Mutations in a minibinder against a Streptomyces thioesterase

The starting design was a helical minibinder of 79 residues, modelled against a Streptomyces thioesterase. Its first helix lay across a target helix and the neighbouring strands, while its second ran beside the target's N-terminal segment. All structures here were computed, and each verdict rests on a prediction about the interface, not on measured affinity.

Starting design: SRETLRRIIFAIFRRFLAVHNPEDAFEIMVDTYFNTGNPEFAEIFGEAFVRLLRRLKEEDPEEYERIRDRVLRRLAERQ

Target: MLGISVTKVDPGAVQFTMPVKNFFTNHLGFLAGGILSTVIDSALGCAILSAIPDDKDIVTLDLSVDFLRPVSEASGLITVDAEVVHLGRSRGLAACRAVDSAGKLCAVGKSSCMVRDKPKAPANGHAPAAGVSR

Predicted structure:
């Protein structure tokens, strides 16, 4: 649907790509800011998750996106680079840049997340089999 | 470093499932597998993807069938 791909992964850094498809654009041919914000939110959270241990999880506290250039099919493949700016005991901050296929900056974003322990498995048992989200 | 990469890939899968609906999350995973260009990343990503699909089939067969159909469609679109 959105065509998001993860193209790079390192501790505290991820890179996503997304094509701009015609059905995501408004009548002027511009990508809806809400769609781009969703991709940015995912990338920022993933950057923080990639830097914390498996027994931790995150809760997004805020998201800020500044749109600097209109995005259209002419923008080609959008690349979002997200990285951790700060990681403390209970809070992470990540920032990102979204660029078009020519390397021009289209948006910047930041997000802070609370970092917390996941619930422990019950004594004398396993965590219930859950979907792929746990 | 291979173990570290595996951990990060599973964390990313958990995030996609938390932020997106399951069908979109698995479609992102298919696209990632084919677009990475890094064979080691693709191999580890593929292992995680298959494991998550098997778990879903056991736990929620109706959701599995919807996701399978979306995955097969996405694969066909890439051919």
């Amino acid at each position: 649907m959105l065509g998001i791909s993860v193209t790079k992964v390192d501790p505290g850094a991820v890179q996503f790509t997304m094509p701009v498809k015609n059905f995501f654009t408004n009548h002027l041919g511009f990508l809806a800011g809400g769609i781009l914000s969703t991709v940015i939110d995912s990338a920022l959270g993933c950057a923080i998750l990639s830097a914390i241990p498996d027994d931790k999880d995150i809760v997004t506290l805020d998201l800020s996106v500044d749109f600097l250039r209109p995005v259209s099919e002419a923008s080609g493949l959008i690349t979002v680079d997200a990285e951790v700016v700060h990681l403390g005991r209970s809070r992470g901050l990540a920032a990102c840049r979204a660029v078009d296929s020519a390397g021009k900056l289209c948006a910047v974003g930041k997000s802070s997340c609370m970092v917390r322990d996941k619930p422990k498995a019950p004594a004398n048992g396993h965590a219930p089999a859950a979907g792929v989200s746990r | 470093s291979r173990e570290t990469l595996r951990r990060i890939i599973f964390a990313i899968f958990r995030r996609f499932l938390a932020v997106h609906n399951p069908e979109d999350a698995f479609e992102i995973m298919v696209d990632t597998y084919f677009n990475t260009g890094n064979p080691e990343f693709a191999e580890i990503f593929g292992e995680a993807f298959v494991r998550l699909l098997r778990r879903l089939k056991e736990e929620d067969p109706e959701e599995y069938e919807r996701i399978r159909d979306r995955v097969l469609r996405r694969l066909a679109e890439r051919q």

On the binder's first helix, Ile8, Ile12 and Phe16 covered a largely hydrophobic patch that included target Val6, Val9, Pro11, Phe16 and Cys46. Binder Arg7 and Arg15 formed salt bridges with target Asp54 and Asp41, respectively. On the second helix, Ile28 rested against target Ile4 and Thr32 hydrogen-bonded to the backbone of target Val6. Phe41, from the third helix, met target Val6 and Val9. Each mutant was made from, and compared with, the best design so far, called the reference.

D31V, in the second helix, made no appreciable difference to the prediction and was not kept. Binder Asp31 had only grazed target Gly3, Ile4 and Ser5, so there may have been little to lose. The mutant could not be placed reliably, leaving the valine's contacts unknown.

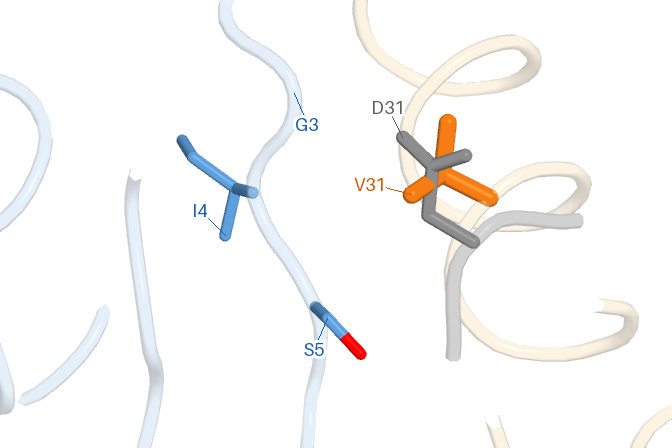
D31V beside target Gly3, Ile4 and Ser5, with the old side chain in gray, the new one in orange and target residues in blue. These views use one predicted model apiece and draw its polar contacts as dashes; the text counts only contacts that most of the models share.

The combination of I8W, L17M and I28Q was disfavored by the calculation. Binder Ile8 had fitted against target Val9, Pro11 and Ser50, and Ile28 against target Ile4, while binder Leu17 had no consistent partner. No dependable pose emerged, but tryptophan may have crowded the first site, and polar glutamine may have suited the second poorly.

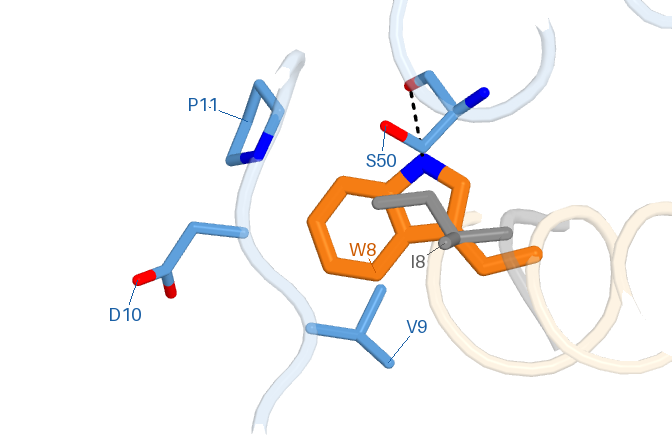
I8W with target Val9, Asp10, Pro11 and Ser50.

F16E gave a poorer predicted binder. The binder's Phe16 ring had lain against target Val6 and Phe16. Although the glutamate's position was uncertain, a likely cause was the exchange of hydrophobic packing for a charge that is costly to remove from water.

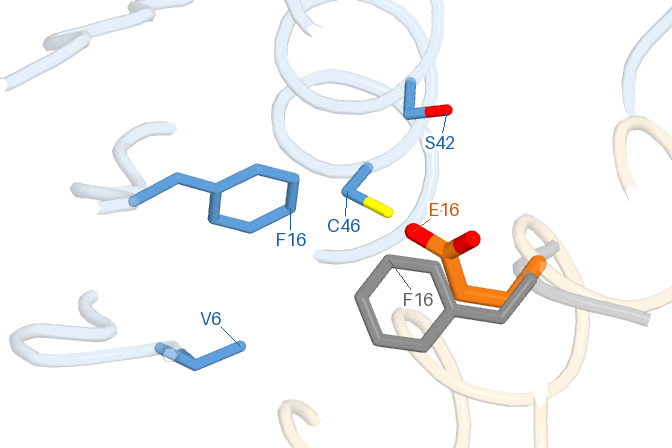
F16E among target Val6, Phe16, Ser42 and Cys46.

E27L with R70K came out about level with the reference and was not carried forward. Binder Leu27 packed against target Met1, which the glutamate had only brushed, and binder Phe16 gained contact with target Ser42. Position 70, in the fourth helix, had no lasting contact with either side chain. The extra packing brought no evident benefit, perhaps because a chain terminus tends to be mobile.

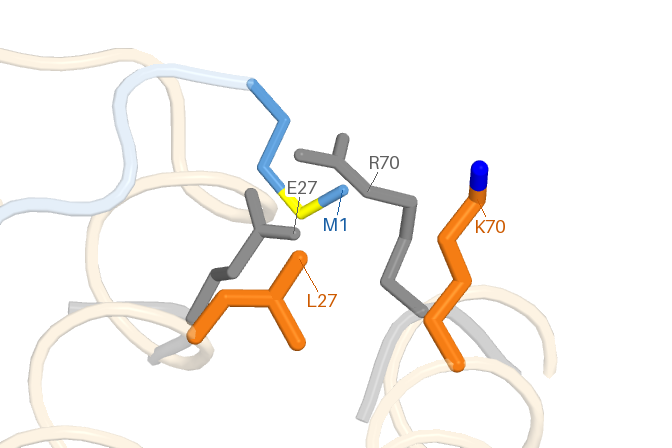
E27L and R70K, shown with target Met1.

Together, I8V, N35R and T36I were expected to hurt binding. Valine shortened the side chain that had met target Val9, Pro11 and Ser50, and arginine replaced an asparagine hydrogen-bonded to target Ser5. Binder Thr36 had scarcely reached target Thr7. Lost packing or a lost hydrogen bond could explain the result, but the modelled complex was too uncertain to tell.

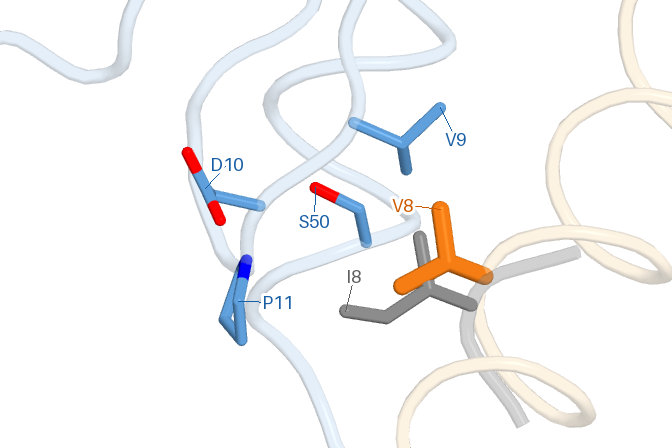
I8V with target Val9, Asp10, Pro11 and Ser50.

D24E was favored by the calculation and became the reference. Asp24, in the binder's second helix, had made no stable contact with the target. Glutamate packed against target Met1 and Leu2 and hydrogen-bonded to the Leu2 backbone, although binder Ile12 lost its contact with target Val6. Since the charge was unchanged, the gain probably came from the reach of one extra methylene group.

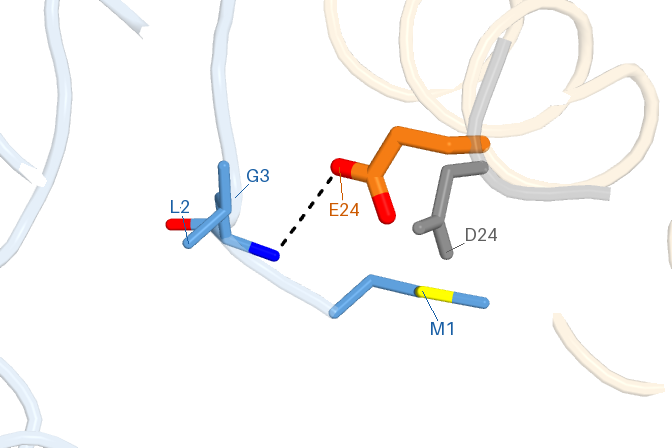
D24E beside target Met1, Leu2 and Gly3.

The mutant carrying R15E, E24K and E27M was a far poorer predicted binder, with no trustworthy pose. In the reference, binder Arg15 paired with target Asp41, hydrogen-bonded to target Thr60 and lay along the target helix from Ser42 to Leu49. A glutamate there might be repelled by that aspartate. The other mutations replaced binder Glu24 and Glu27, both then touching target Met1, so the damage could have arisen at either site.

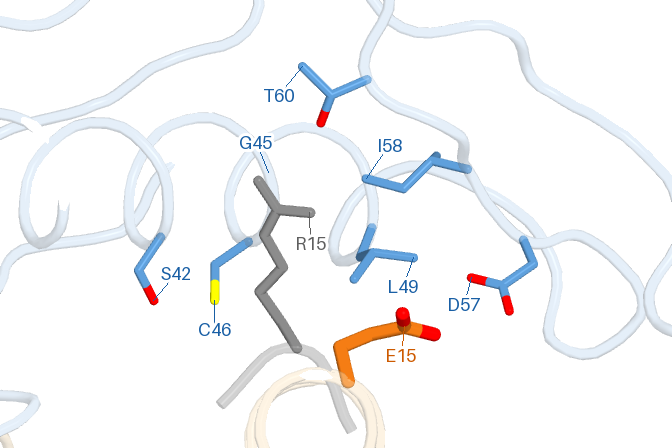
R15E, with the mutant superimposed on the reference pose, near target Ser42, Cys46, Leu49 and Thr60.

R7S, I28Y and F41D were strongly disfavored as a set. Binder Arg7 had hydrogen-bonded to the backbone of target Ser50 and Ile52, a span probably too long for serine. Tyrosine added bulk where the binder met target Ile4, and aspartate put a charge where binder Phe41 had covered target Val6 and Val9. Any of these could have contributed, and the mutant's placement remained unresolved.

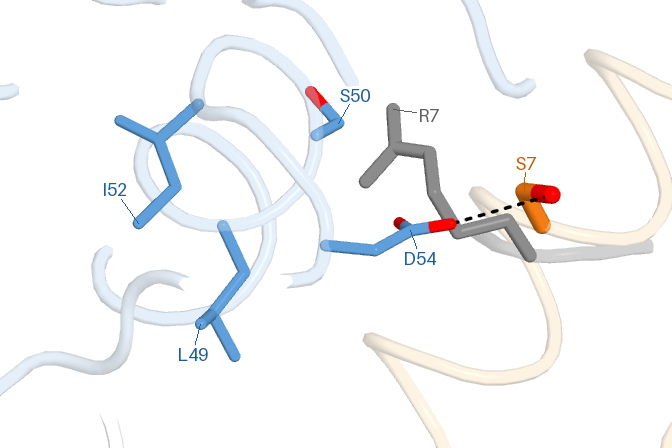
R7S with target Leu49, Ser50, Ile52 and Asp54.

R15Y, V19N and E27D produced a better predicted binder, and all three joined D24E in the reference. Binder Tyr15 kept the packing against target Ser42, Cys46 and Leu49 but gave up arginine's polar bonds to target Asp41 and Thr60. Binder Asn19 lost the valine's contact with target Ser42, and binder Asp27 only skimmed target Met1. Elsewhere, binder Ile8 gained target Asp10, binder Ile12 regained target Val6, and binder Phe16 traded target Val6 for Ile4. The salt bridge was therefore dispensable in this setting. An aromatic ring may have seated the first helix more comfortably, though none of these mutations was tested alone.

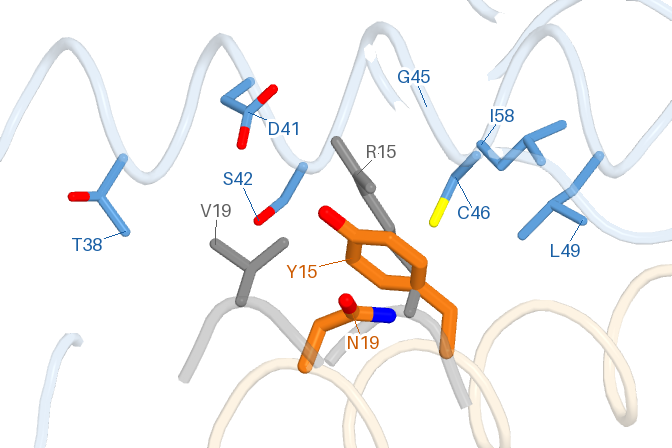
R15Y and V19N with target Thr38, Asp41, Ser42, Cys46 and Leu49.

Combining R7Y, A11G and F16Y was expected to hurt binding greatly. Binder Arg7 had still been bonded to the backbone of target Ser50 and Ile52, and binder Phe16 had sat among target Ile4, Phe16 and Ser42, where an added hydroxyl might not fit. Binder Ala11 had hardly touched target Leu49, but glycine tends to destabilize helices. Without a credible model of the complex, these remained only possible causes.

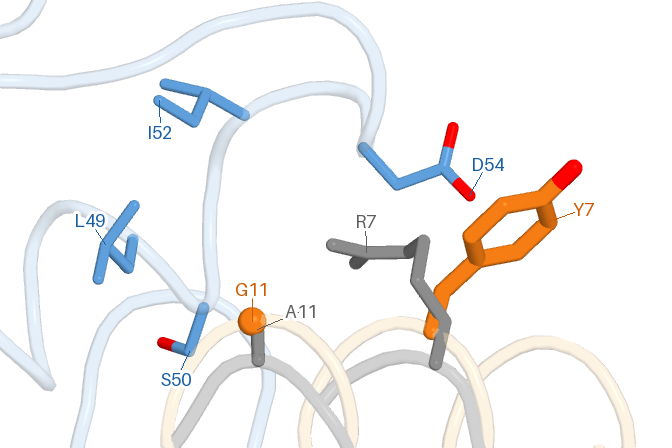
R7Y and A11G near target Leu49, Ser50, Ile52 and Asp54.

D31N with F45A was strongly favored by the calculation, and both entered the reference. Where the aspartate had made only glancing contact, binder Asn31 hydrogen-bonded to the backbone of target Ile4 and packed against target Ile4 and Ser5. Unlike aspartate or the valine tried earlier, asparagine has a side chain that can donate a hydrogen bond, which may suit this exposed backbone. In the third helix, F45A removed a large ring that had only just reached target Val6. Binder Ala11 also settled against target Leu49, and binder Arg70 against target Met1. The new bond, the space freed by alanine, or both could account for the gain.

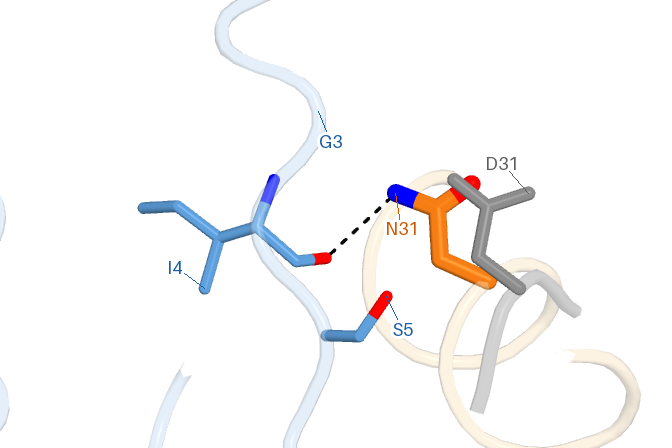
D31N beside target Gly3, Ile4 and Ser5.

I8M, F13K and I28L made a far poorer predicted binder that could not be positioned with confidence. Binder Ile8 had contacted target Val9, Asp10, Pro11 and Ser50, and Ile28 had contacted target Ile4. Their replacements were still hydrophobic but differently shaped. Binder Phe13 had only a marginal contact with target Val6, so the lysine may instead have disturbed the binder's own packing.

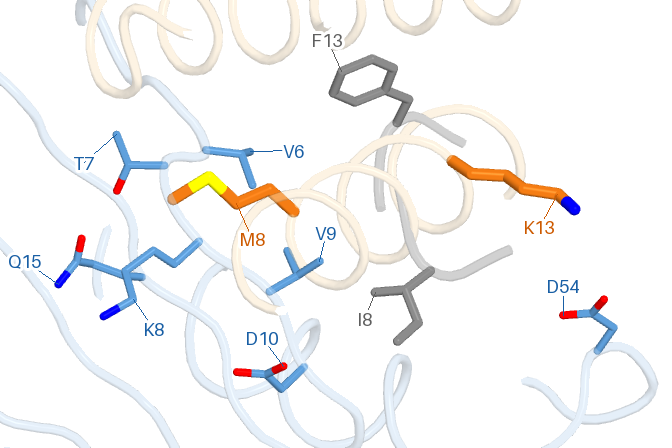
I8M and F13K, with the mutant superimposed on the reference pose, near target Val6, Thr7, Lys8, Val9 and Asp10.

H20F was essentially neutral in the calculation and was not retained. In the loop after the binder's first helix, histidine's hydrogen bond to target Ser42 gave way to phenylalanine packing against target Thr38, while binder Glu23 lost touch with target Met1. The gains and losses apparently balanced.

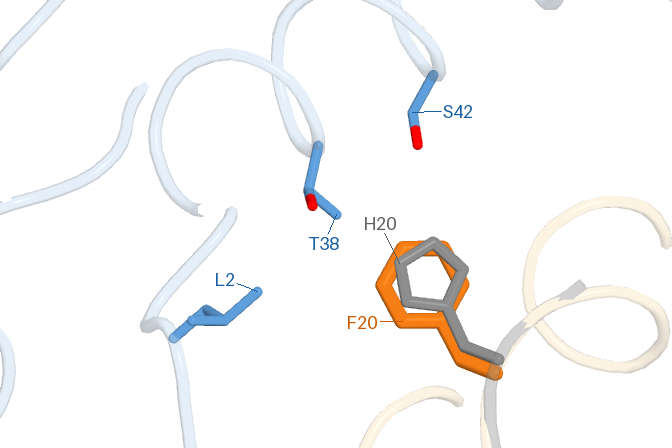
H20F with target Leu2, Thr38 and Ser42.

The calculation strongly disfavored I12Y with R55K. Binder Tyr12 kept isoleucine's contacts with target Val6, Val9 and Cys46, added target Val14 and Ser50, and hydrogen-bonded to the Cys46 backbone. Binder Phe16 also gained packing. Along the same helix, however, Thr4 lost target Pro11, Arg7 lost its bond to target Ile52, and Tyr15 lost target Ser42. As binder position 55 had no steady contact before or after, the larger ring at 12 may have wedged the helix out of place despite making more contacts itself.

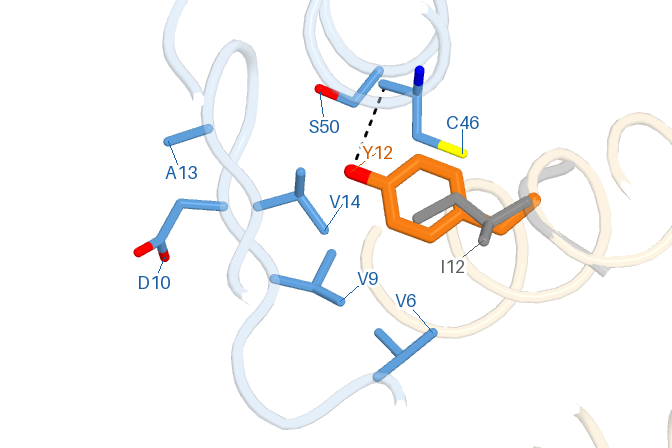
I12Y among target Val6, Val9, Val14, Cys46 and Ser50.

I9Y, R55S and E59F were jointly expected to hurt binding. Binder Ile9 had merely brushed target Val9, whereas tyrosine packed against target Val6 and Val9 and bonded to the Val6 backbone. On the third helix, Ser55 grazed target Val132 and Ser133, and Phe59 met target Ala127. Binder Asn31 gained a backbone hydrogen bond with target Ser5 but stopped packing against target Ile4. Binder Ile12 lost target Val9, and binder Arg7 its bond to target Ile52. The displaced contacts may have been worth more than the new ones.

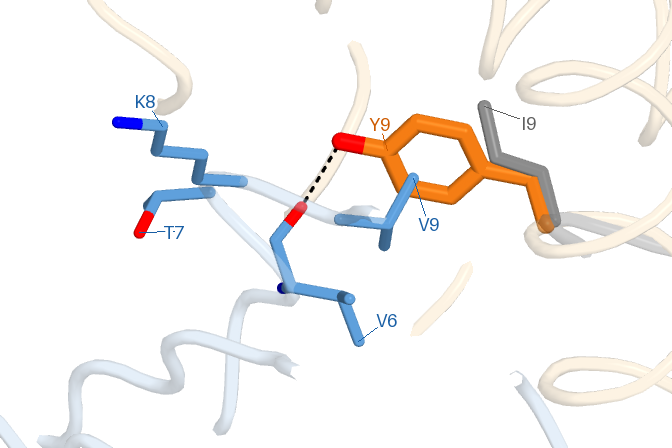
I9Y beside target Val6, Thr7, Lys8 and Val9.

F41Y left predicted binding about the same, and the reference stood. The binder's tyrosine still lay against target Thr7, Lys8 and Val9 and added a hydrogen bond to the Val9 backbone, but no longer met target Val6. Binder Ile12 shifted from target Val9 to target Phe16, and binder Phe16 picked up target Ile4. The new bond may only have repaid the cost of taking the hydroxyl out of water.

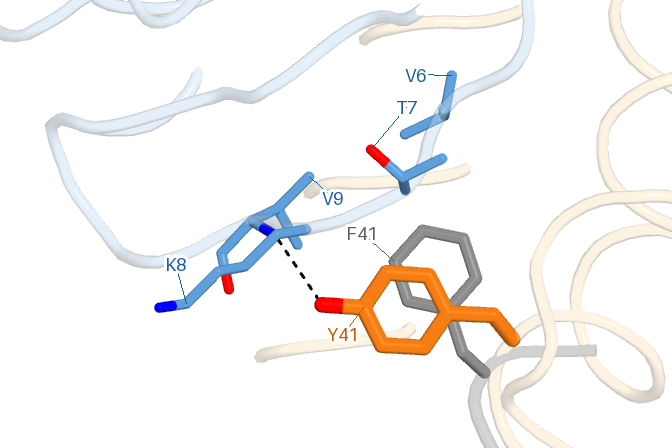
F41Y beside target Val6, Thr7, Lys8 and Val9.

The best design overall carried R15Y, V19N, D24E, E27D, D31N and F45A. It was a far better predicted binder than the starting design, and its interface was modelled with confidence.

Final design: SRETLRRIIFAIFRYFLANHNPEEAFDIMVNTYFNTGNPEFAEIAGEAFVRLLRRLKEEDPEEYERIRDRVLRRLAERQ

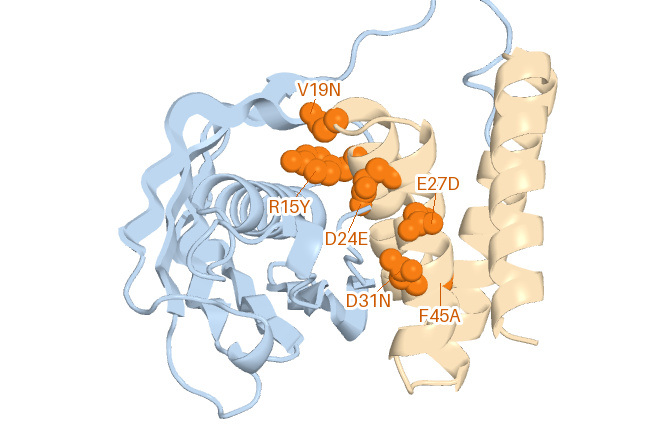
The whole final complex, with the target in pale blue, the binder in pale orange and the side chains that differ from the start as orange spheres.

Against this target, the predictions favored a closely fitted hydrophobic centre: isoleucine at binder positions 8, 12 and 28, and aromatic rings at 15, 16 and 41, covering target Ile4, Val6, Val9, Phe16, Cys46 and Leu49. Around it they favored polar side chains able to reach the target's backbone, with binder Glu24 bonding to target Leu2, binder Asn31 to target Ile4, and binder Arg7 to target Ser50 and Ile52. Single mutations supported binder Phe16 and Glu24 directly. The other preferences were inferred from combinations, including Asn31 alongside a small residue at binder position 45.

Binder position 20 tolerated phenylalanine, 27 leucine and 41 tyrosine, without predicted gain. The calculation disfavored an acidic residue at binder position 16, as well as combinations that put one at 15 or 41, reshaped Ile8 or Ile28, replaced Arg7, or introduced tyrosine at 9 or 12. Added contacts were not expected to help when they came at the expense of the first helix's existing fit.